Target, a ribbon-helix-helix domain-containing protein from Alphaproteobacteria: MIRKHSVSLHGHRTSFSLEDDFYTELTRIADARDLSLAALIAEIDDARDGEINLSSAIRLFVLAEVKARR

Starting binder, a nanobody: QVQLVETGGGLVQAGGSLRLSCAASGSISRVNVMGWFRQAPGKEREFVATIVPIFGKTYYADSVKGRFTISRDNGKNMVYLQMHSLKPEDTAIYYCAASGGLRQEEPEYFDYWGQGTQVTVSS

This is the structural model for those sequences.
Amino acid sequence: MIRKHSVSLHGHRTSFSLEDDFYTELTRIADARDLSLAALIAEIDDARDGEINLSSAIRLFVLAEVKARR
Amino acid sequence: QVQLVETGGGLVQAGGSLRLSCAASGSISRVNVMGWFRQAPGKEREFVATIVPIFGKTYYADSVKGRFTISRDNGKNMVYLQMHSLKPEDTAIYYCAASGGLRQEEPEYFDYWGQGTQVTVSS
């Protein structure tokens, strides 16, 4: 199921849409890195630098992390 | 644990060119950012260039834009820094660095470092 989420990034409310499994993985990655979810998303947002939409950047990051696991 | 080994440093005349290479080994699948930093005598380590492969993005310090190009060999564990129009102020030890995070410019966010390779640009 895809759900809309909101997060505060650099003082602005930003929305993104993620499938539940991607959101669960993103949360687990943030926890493993000792980061808040907002902090991890801010890092993804800064690294994409506006080239791809935020939801797509998050999905690509999660995919890369799952492939690299272990 | 990621190991990084730099090659390609040396002495070059001002206006010349040099290509640095960084070979990565170990648990490289967890690396999200790779790049180059440099440290001149008496100065702090400073950002030169980084690449974020999952987004296809490259980042450069203002002082090197238009002169330096960072690249990565897809399917190989190599990162390159092609340097053109070198100036005496580019003289420094150049370090390859890698991170599992996504920050691109601050040395304190990089987890893995090579031993460094000396670049000396004579006037």
């Amino acid at each position: 199921m895809i759900r809309k989420h909101s997060v505060s990034l650099h003082g602005h409310r930003t929305s993104f849409s993620l499938e539940d499994d991607f959101y669960t993985e993103l949360t687990r990655i943030a926890d493993a890195r000792d980061l808040s979810l907002a902090a991890l998303i801010a890092e993804i947002d800064d690294a994409r630098d506006g080239e791809i939409n935020l939801s797509s950047a998050i999905r690509l990051f999660v995919l890369a992390e799952v492939k690299a696991r272990r | 644990q990621v190991q990084l080994v730099e090659t390609g440093g040396g002495l070059v005349q001002a206006g010349g060119s040099l290509r640095l290479s960084c070979a990565a080994s170990g648990s490289i699948s967890r690396v999200n950012v790779m790049g180059w930093f440099r440290q001149a005598p008496g100065k702090e380590r400073e950002f030169v260039a980084t690449i974020v492969p999952i987004f296809g993005k490259t980042y450069y310090a203002d002082s090197v834009k238009g002169r330096f190009t960072i690249s990565r060999d897809n399917g190989k564990n190599m990162v390159y820094l092609q340097m053109h129009s070198l100036k005496p102020e580019d003289t420094a030890i150049y370090y390859c660095a890698a991170s599992g995070g996504l920050r691109q410019e601050e040395p304190e966010y990089f987890d893995y470092w090579g031993q460094g390779t000396q670049v000396t640009v004579s006037s």

The target site is largely helical. It combines nonpolar I44, A47, I52, A57, L60, F61, A64 and A68 with acidic E43, D46, D49 and E65 and basic R33 and R48. Numbering runs sequentially along each chain, without an antibody scheme. All structures and outcomes here are model predictions, and experiments might disagree. Each mutant is built on and compared with the incumbent, the best design so far.

## Mutant 1

Problem: Can I order F55→M + K57→L without worrying about losing binding?

Solution: No, predicted binding drops. In the binder's CDR2, F55 nestles among target I44, A47, R48, I52 and A57, while K57 forms salt bridges with target D49 and E51. The mutant cannot be placed reliably, perhaps because it surrenders both ring and charge.

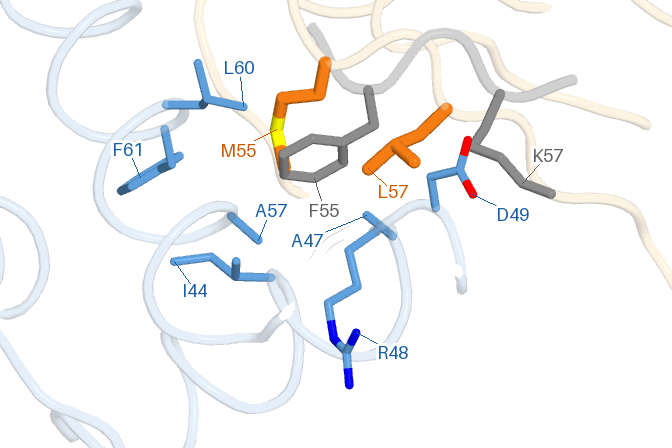
F55→M + K57→L near target I44, A47 and D49, with old side chains gray, new ones orange and target residues blue. These views use one predicted model apiece and draw its polar contacts as dashes; the text goes by what most predictions agree on, which may be fewer bonds.

## Mutant 2

Problem: May I ask whether R30→D + F55→N + L102→D is bad news for binding?

Solution: Yes, the prediction is bad news. Binder R30 sits near like-charged target R33, and L102, in CDR3, rests against target E43, I44, A47 and F61. No dependable pose emerges. Making two nonpolar contacts polar plausibly outweighs any relief from repulsion.

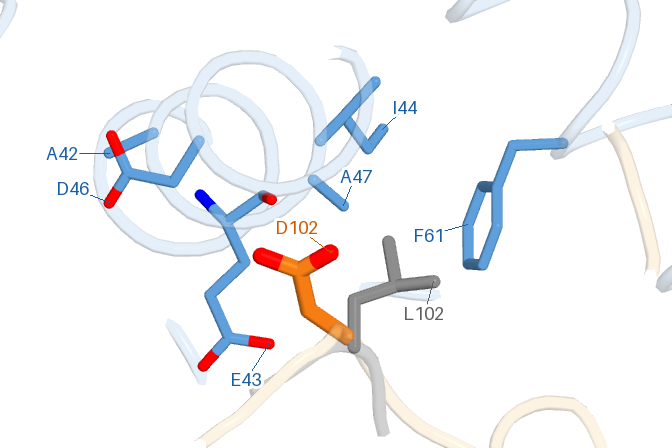
L102→D, overlaid on the incumbent's pose, near target E43, I44 and F61.

## Mutant 3

Problem: Determine whether binding rises after S29→W + N32→E + G101→Y.

Solution: No, it is predicted to fall. In CDR1, S29 touches target A68 and N32 hydrogen-bonds to target E65; binder G101 only grazes target R33. The new arrangement is uncertain, but glutamate could repel E65, and the rings may crowd the interface.

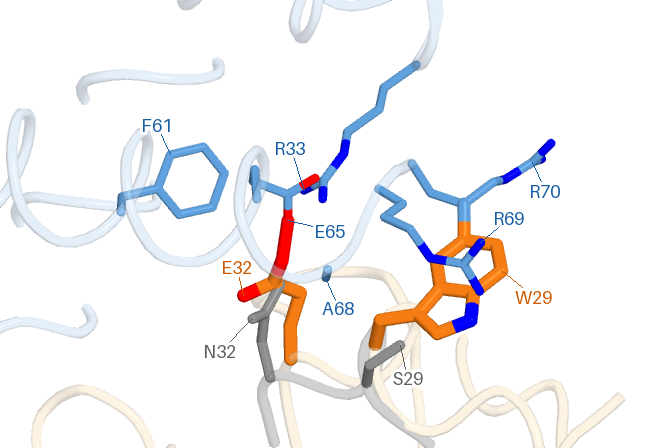
N32→E + S29→W near target R33, E65 and A68.

## Mutant 4

Problem: Is G100→N + L102→A safe to order?

Solution: No, computed binding declines, with no settled pose. Binder G100 hydrogen-bonds to target R33 through its backbone, which asparagine could also do. Alanine, however, is probably too short to replace leucine against target I44 and F61.

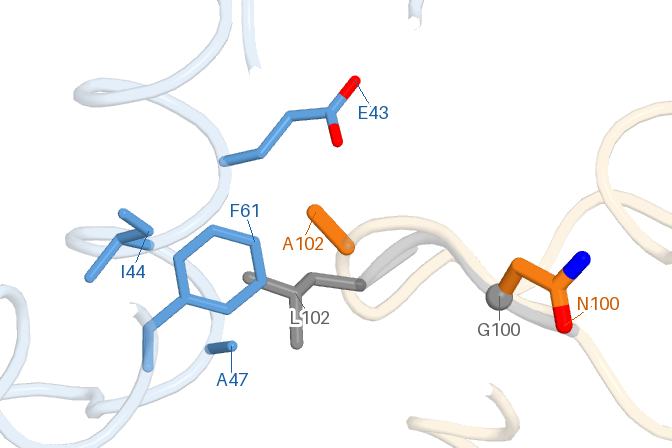
L102→A + G100→N, overlaid on the incumbent's pose, near target I44 and F61.

## Mutant 5

Problem: Would S29→A + N32→E + I54→V be bad news?

Solution: Yes, modelled binding weakens and the placement is unclear. Valine trims binder I54, which leans on target F61. The likelier culprit is again an acid facing target E65, though it is never tested alone.

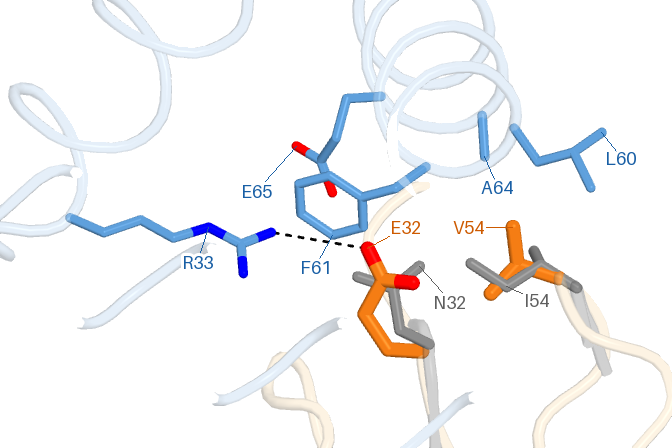
N32→E + I54→V near target F61 and E65.

## Mutant 6

Problem: Determine whether G100→A + G101→I + L102→A raises binding.

Solution: No, predicted binding falls, without a trustworthy pose. Replacing both glycines may restrict the CDR3 backbone beside target R33, while alanine at 102 presumably leaves target I44 and F61 less covered.

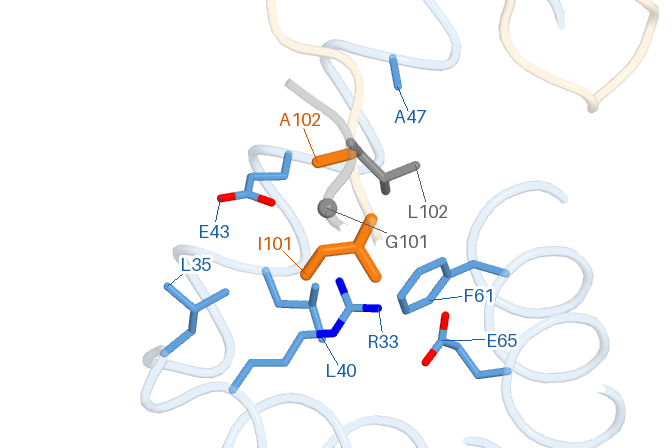
L102→A + G101→I, overlaid on the incumbent's pose, near target R33, E43 and F61.

## Mutant 7

Problem: Can I order S29→W + R30→L + K57→N without losing binding?

Solution: No, expect a drop. Binder S29 and R30 both touch target A68, where tryptophan may be too bulky, and asparagine cannot reproduce K57's salt bridges. The model finds no convincing fit.

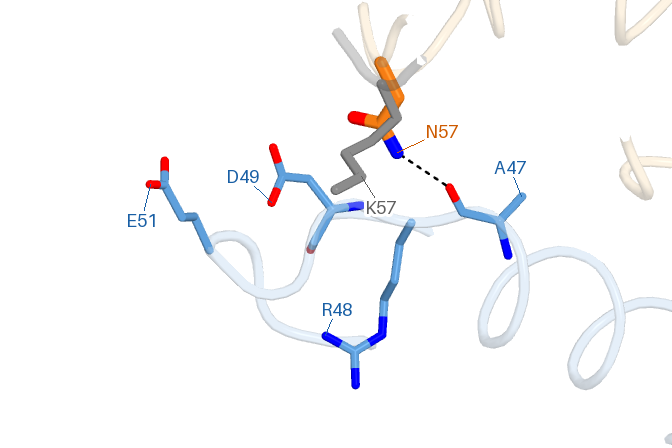
K57→N near target D49 and E51.

## Mutant 8

Problem: If you don't mind my asking, is S29→A + G100→F bad news?

Solution: No, the prediction is good news, and this becomes the incumbent. A29 still touches target A68, F100 keeps the backbone hydrogen bond to target R33, and binder R103 now packs against target E43. The ring makes no evident target contact, so CDR3 may simply settle differently. Neither substitution can claim sole credit.

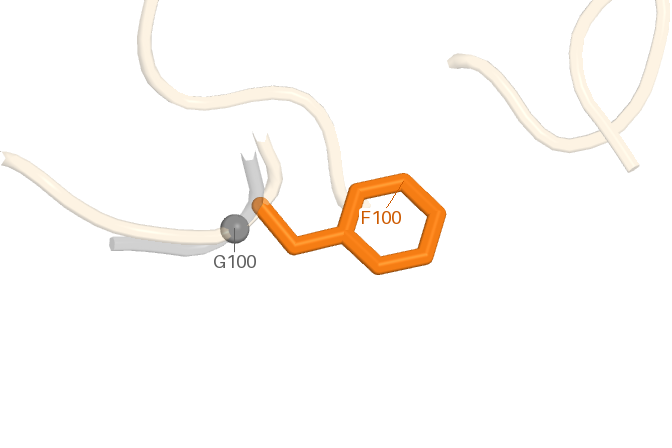
G100→F, with no target residue close enough to draw.

## Mutant 9

Problem: Determine whether binding rises after L102→Y + R103→L.

Solution: No, computed binding falls steeply and the pose is unresolved. Tyrosine may overfill leucine's place beside target I44 and F61, and losing R103 removes a positive charge next to target E43.

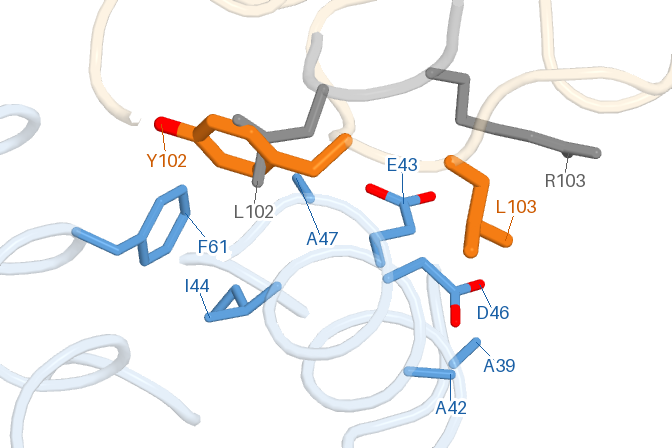
L102→Y + R103→L near target E43, I44 and F61.

## Mutant 10

Problem: Can I safely order R30→K + F55→L + L102→F?

Solution: No, predicted binding drops sharply. Charge and nonpolar character are conserved, yet no reliable complex forms. Shape probably matters for binder 55 and 102, which both meet target I44 and A47.

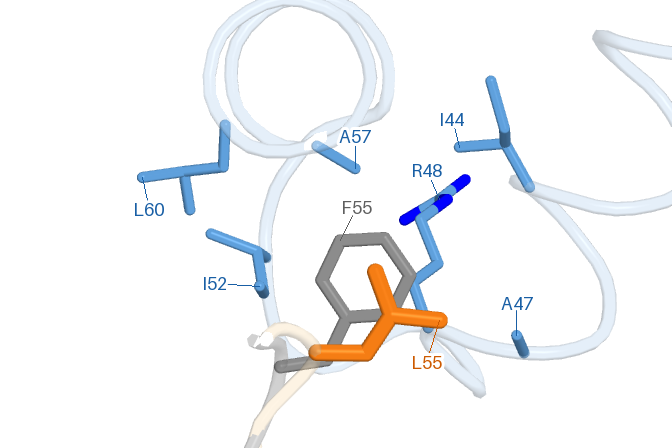
F55→L, overlaid on the incumbent's pose, near target I44, A47 and I52.

## Mutant 11

Problem: Please tell me whether F55→W + F100→V + R103→Y is bad news.

Solution: Yes, the forecast is very bad, with the binder's position in doubt. Tryptophan may outgrow F55's niche, branched valine may strain the backbone that bonds to target R33, and tyrosine offers target E43 no charge.

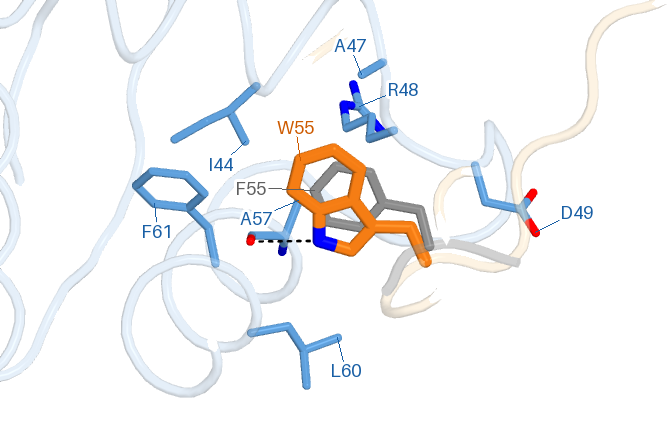
F55→W near target I44, R48 and A57.

## Mutant 12

Problem: Determine whether N32→Q + I54→Y increases binding.

Solution: No, modelled binding plunges. Glutamine could shift the hydrogen bond to target E65, and tyrosine could crowd target F61. Without a firm pose, both remain guesses.

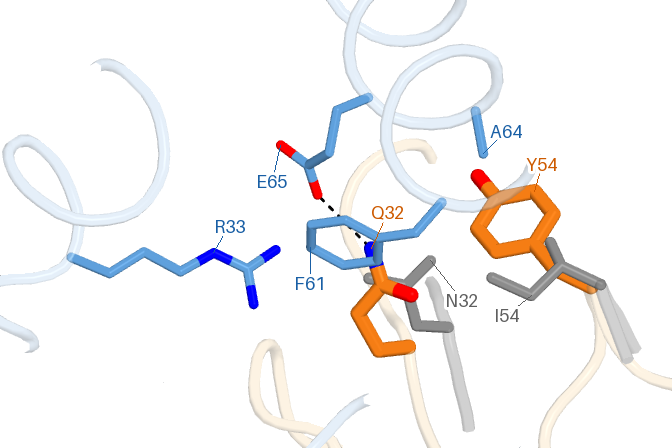
N32→Q + I54→Y near target F61 and E65.

## Mutant 13

Problem: Can I order Y59→S + L102→F without worry?

Solution: No, a large loss is predicted, with no clear docking position. Binder Y59 hydrogen-bonds to the backbone of target D46 and A47 and rests on D49. Serine likely cannot reach that far, and phenylalanine may fit leucine's space poorly.

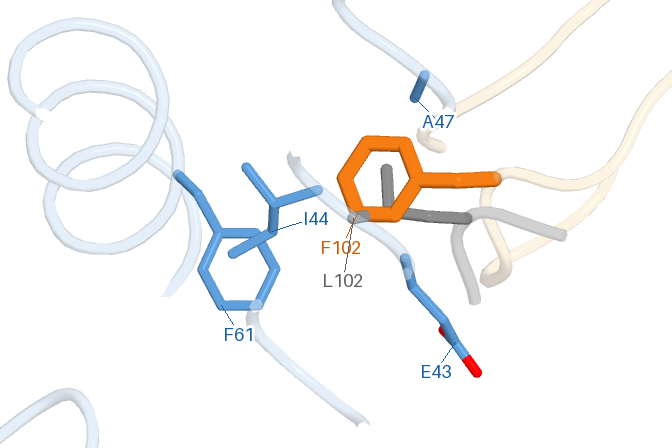
L102→F near target I44, A47 and F61.

## Mutant 14

Problem: May I ask whether N32→R + I54→V + K57→R is bad news?

Solution: No, predicted binding improves greatly, giving a new incumbent. Where N32 made a hydrogen bond, R32 forms a salt bridge with target E65. It also packs against target A64 and hydrogen-bonds to its backbone, despite target R33's nearby positive charge. Binder 54 moves its contact from target F61 to L60, and R57 keeps the salt bridge to target D49 but not E51. R32 looks like the main contributor, though no mutant isolates it.

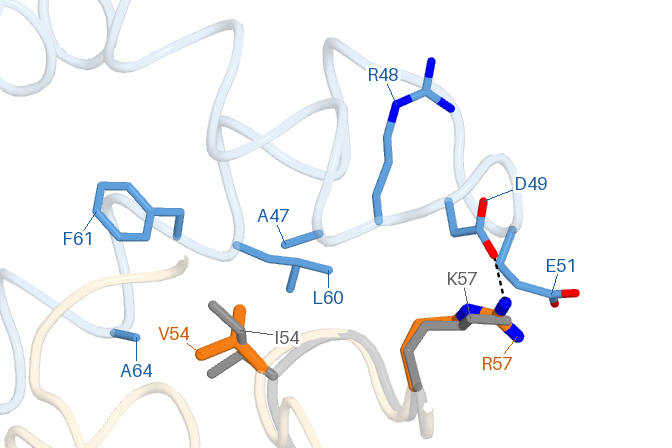
K57→R + I54→V near target D49, L60 and F61.

## Mutant 15

Problem: Determine whether binding rises after R32→S + R57→I.

Solution: No, it falls heavily in the prediction. S32 merely brushes target R33 and E65, while I57 lies against target R48 and E51. Binder V54 gains contact with target A64, but that apparently cannot compensate for losing the salt bridges to E65 and D49.

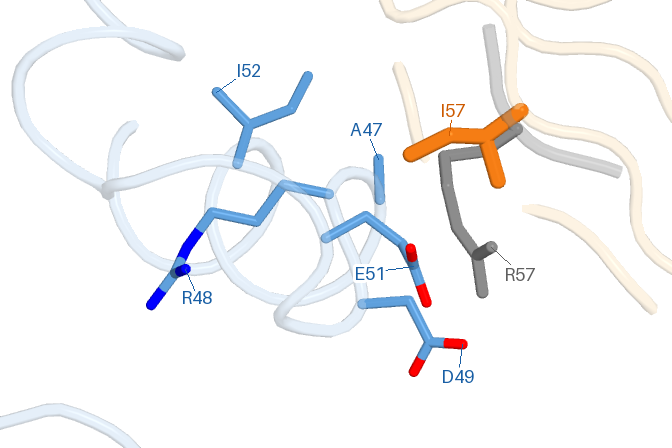
R57→I near target R48, D49 and E51.

## Mutant 16

Problem: Is L102→F + Q104→Y safe to order?

Solution: No, expect a severe drop; the model cannot settle on a pose. Binder Q104 only skims target A47, and two added rings may congest this area. Every mutant carrying F102 loses, although always with other substitutions.

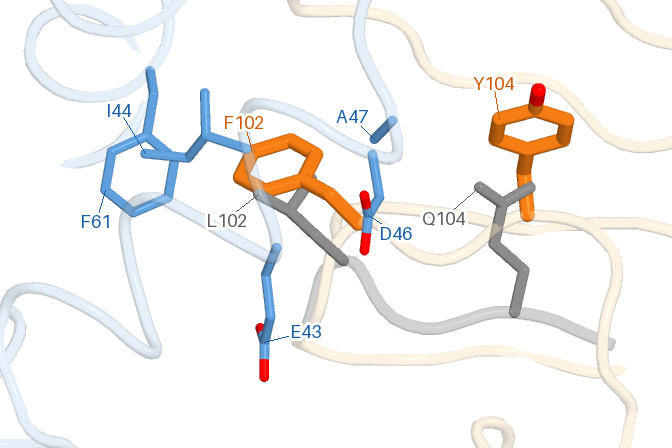
L102→F + Q104→Y near target E43, A47 and F61.

## Mutant 17

Problem: Would you mind saying whether A29→F + R57→H is bad news?

Solution: Yes, computed binding is much weaker and the geometry uncertain. Phenylalanine may be too large against target A68, and histidine, shorter and mostly neutral, is a poor stand-in for arginine beside target D49.

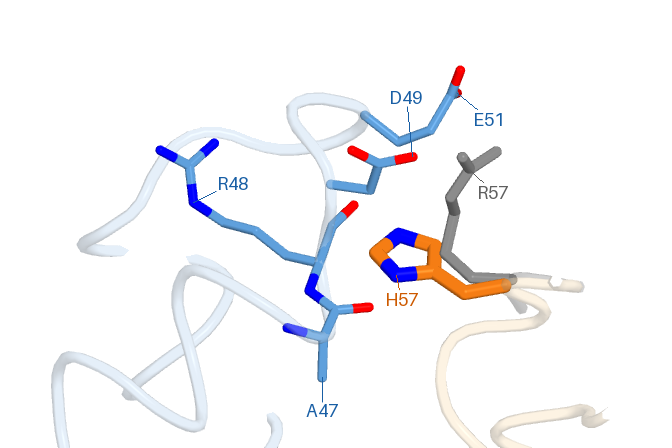
R57→H, overlaid on the incumbent's pose, near target R48 and D49.

## Mutant 18

Problem: Determine whether binding rises after Q104→A + F110→M.

Solution: Yes, predicted binding rises, and this becomes the incumbent. In CDR3, 104 loses its faint touch on target A47, and 110 has no lasting target contact before or after. Binder R57 trades its salt bridge with target D49 for a hydrogen bond to the backbone of D46. These contacts do not clearly explain the gain, which may be indirect.

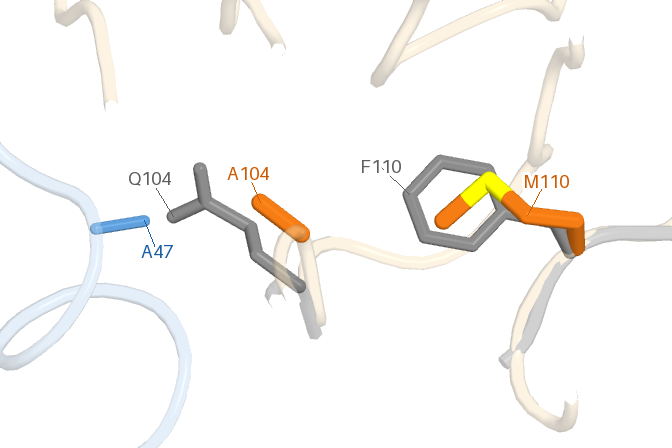
Q104→A + F110→M with target A47.

## The resulting design

Mutant 18 is the best overall: QVQLVETGGGLVQAGGSLRLSCAASGSIARVRVMGWFRQAPGKEREFVATIVPVFGRTYYADSVKGRFTISRDNGKNMVYLQMHSLKPEDTAIYYCAASFGLRAEEPEYMDYWGQGTQVTVSS

It carries S29→A + N32→R + I54→V + K57→R + G100→F + Q104→A + F110→M. Its interface is confidently modelled, and its predicted binding is far better than the starting design's.

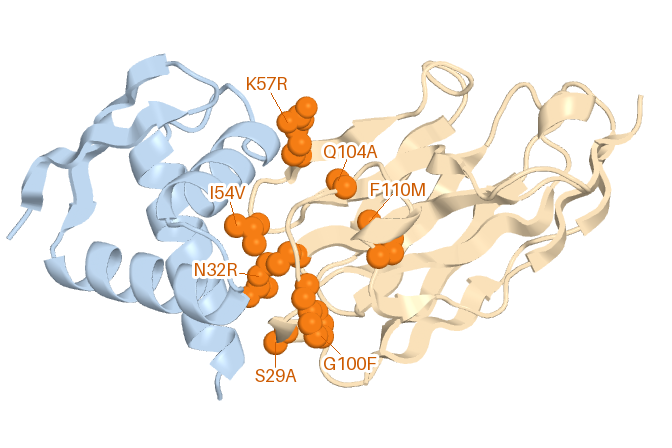
The final complex, with the target pale blue, the binder pale orange and side chains that differ from the start as orange spheres.

## What this target wants

The predictions favor a snug nonpolar center: binder F55 against target I44, A47, R48, I52 and A57, L102 against E43, I44, A47 and F61, and V54 against L60.

Around it, they favor long side chains that donate hydrogen bonds. Binder R32 engages target E65 and A64, R57 reaches the backbone of D46 and R48, Y59 reaches that of D46, and R103 lies against E43. A small residue suits binder 29 beside target A68, and F100 preserves the backbone bond to target R33.

They argue against resizing binder 55 or 102 or making them polar, an acid at 32, bulky rings at 29, and uncharged residues at 57 or 103. Because every mutant combines substitutions, these preferences are inferred from patterns, with no single substitution tested alone.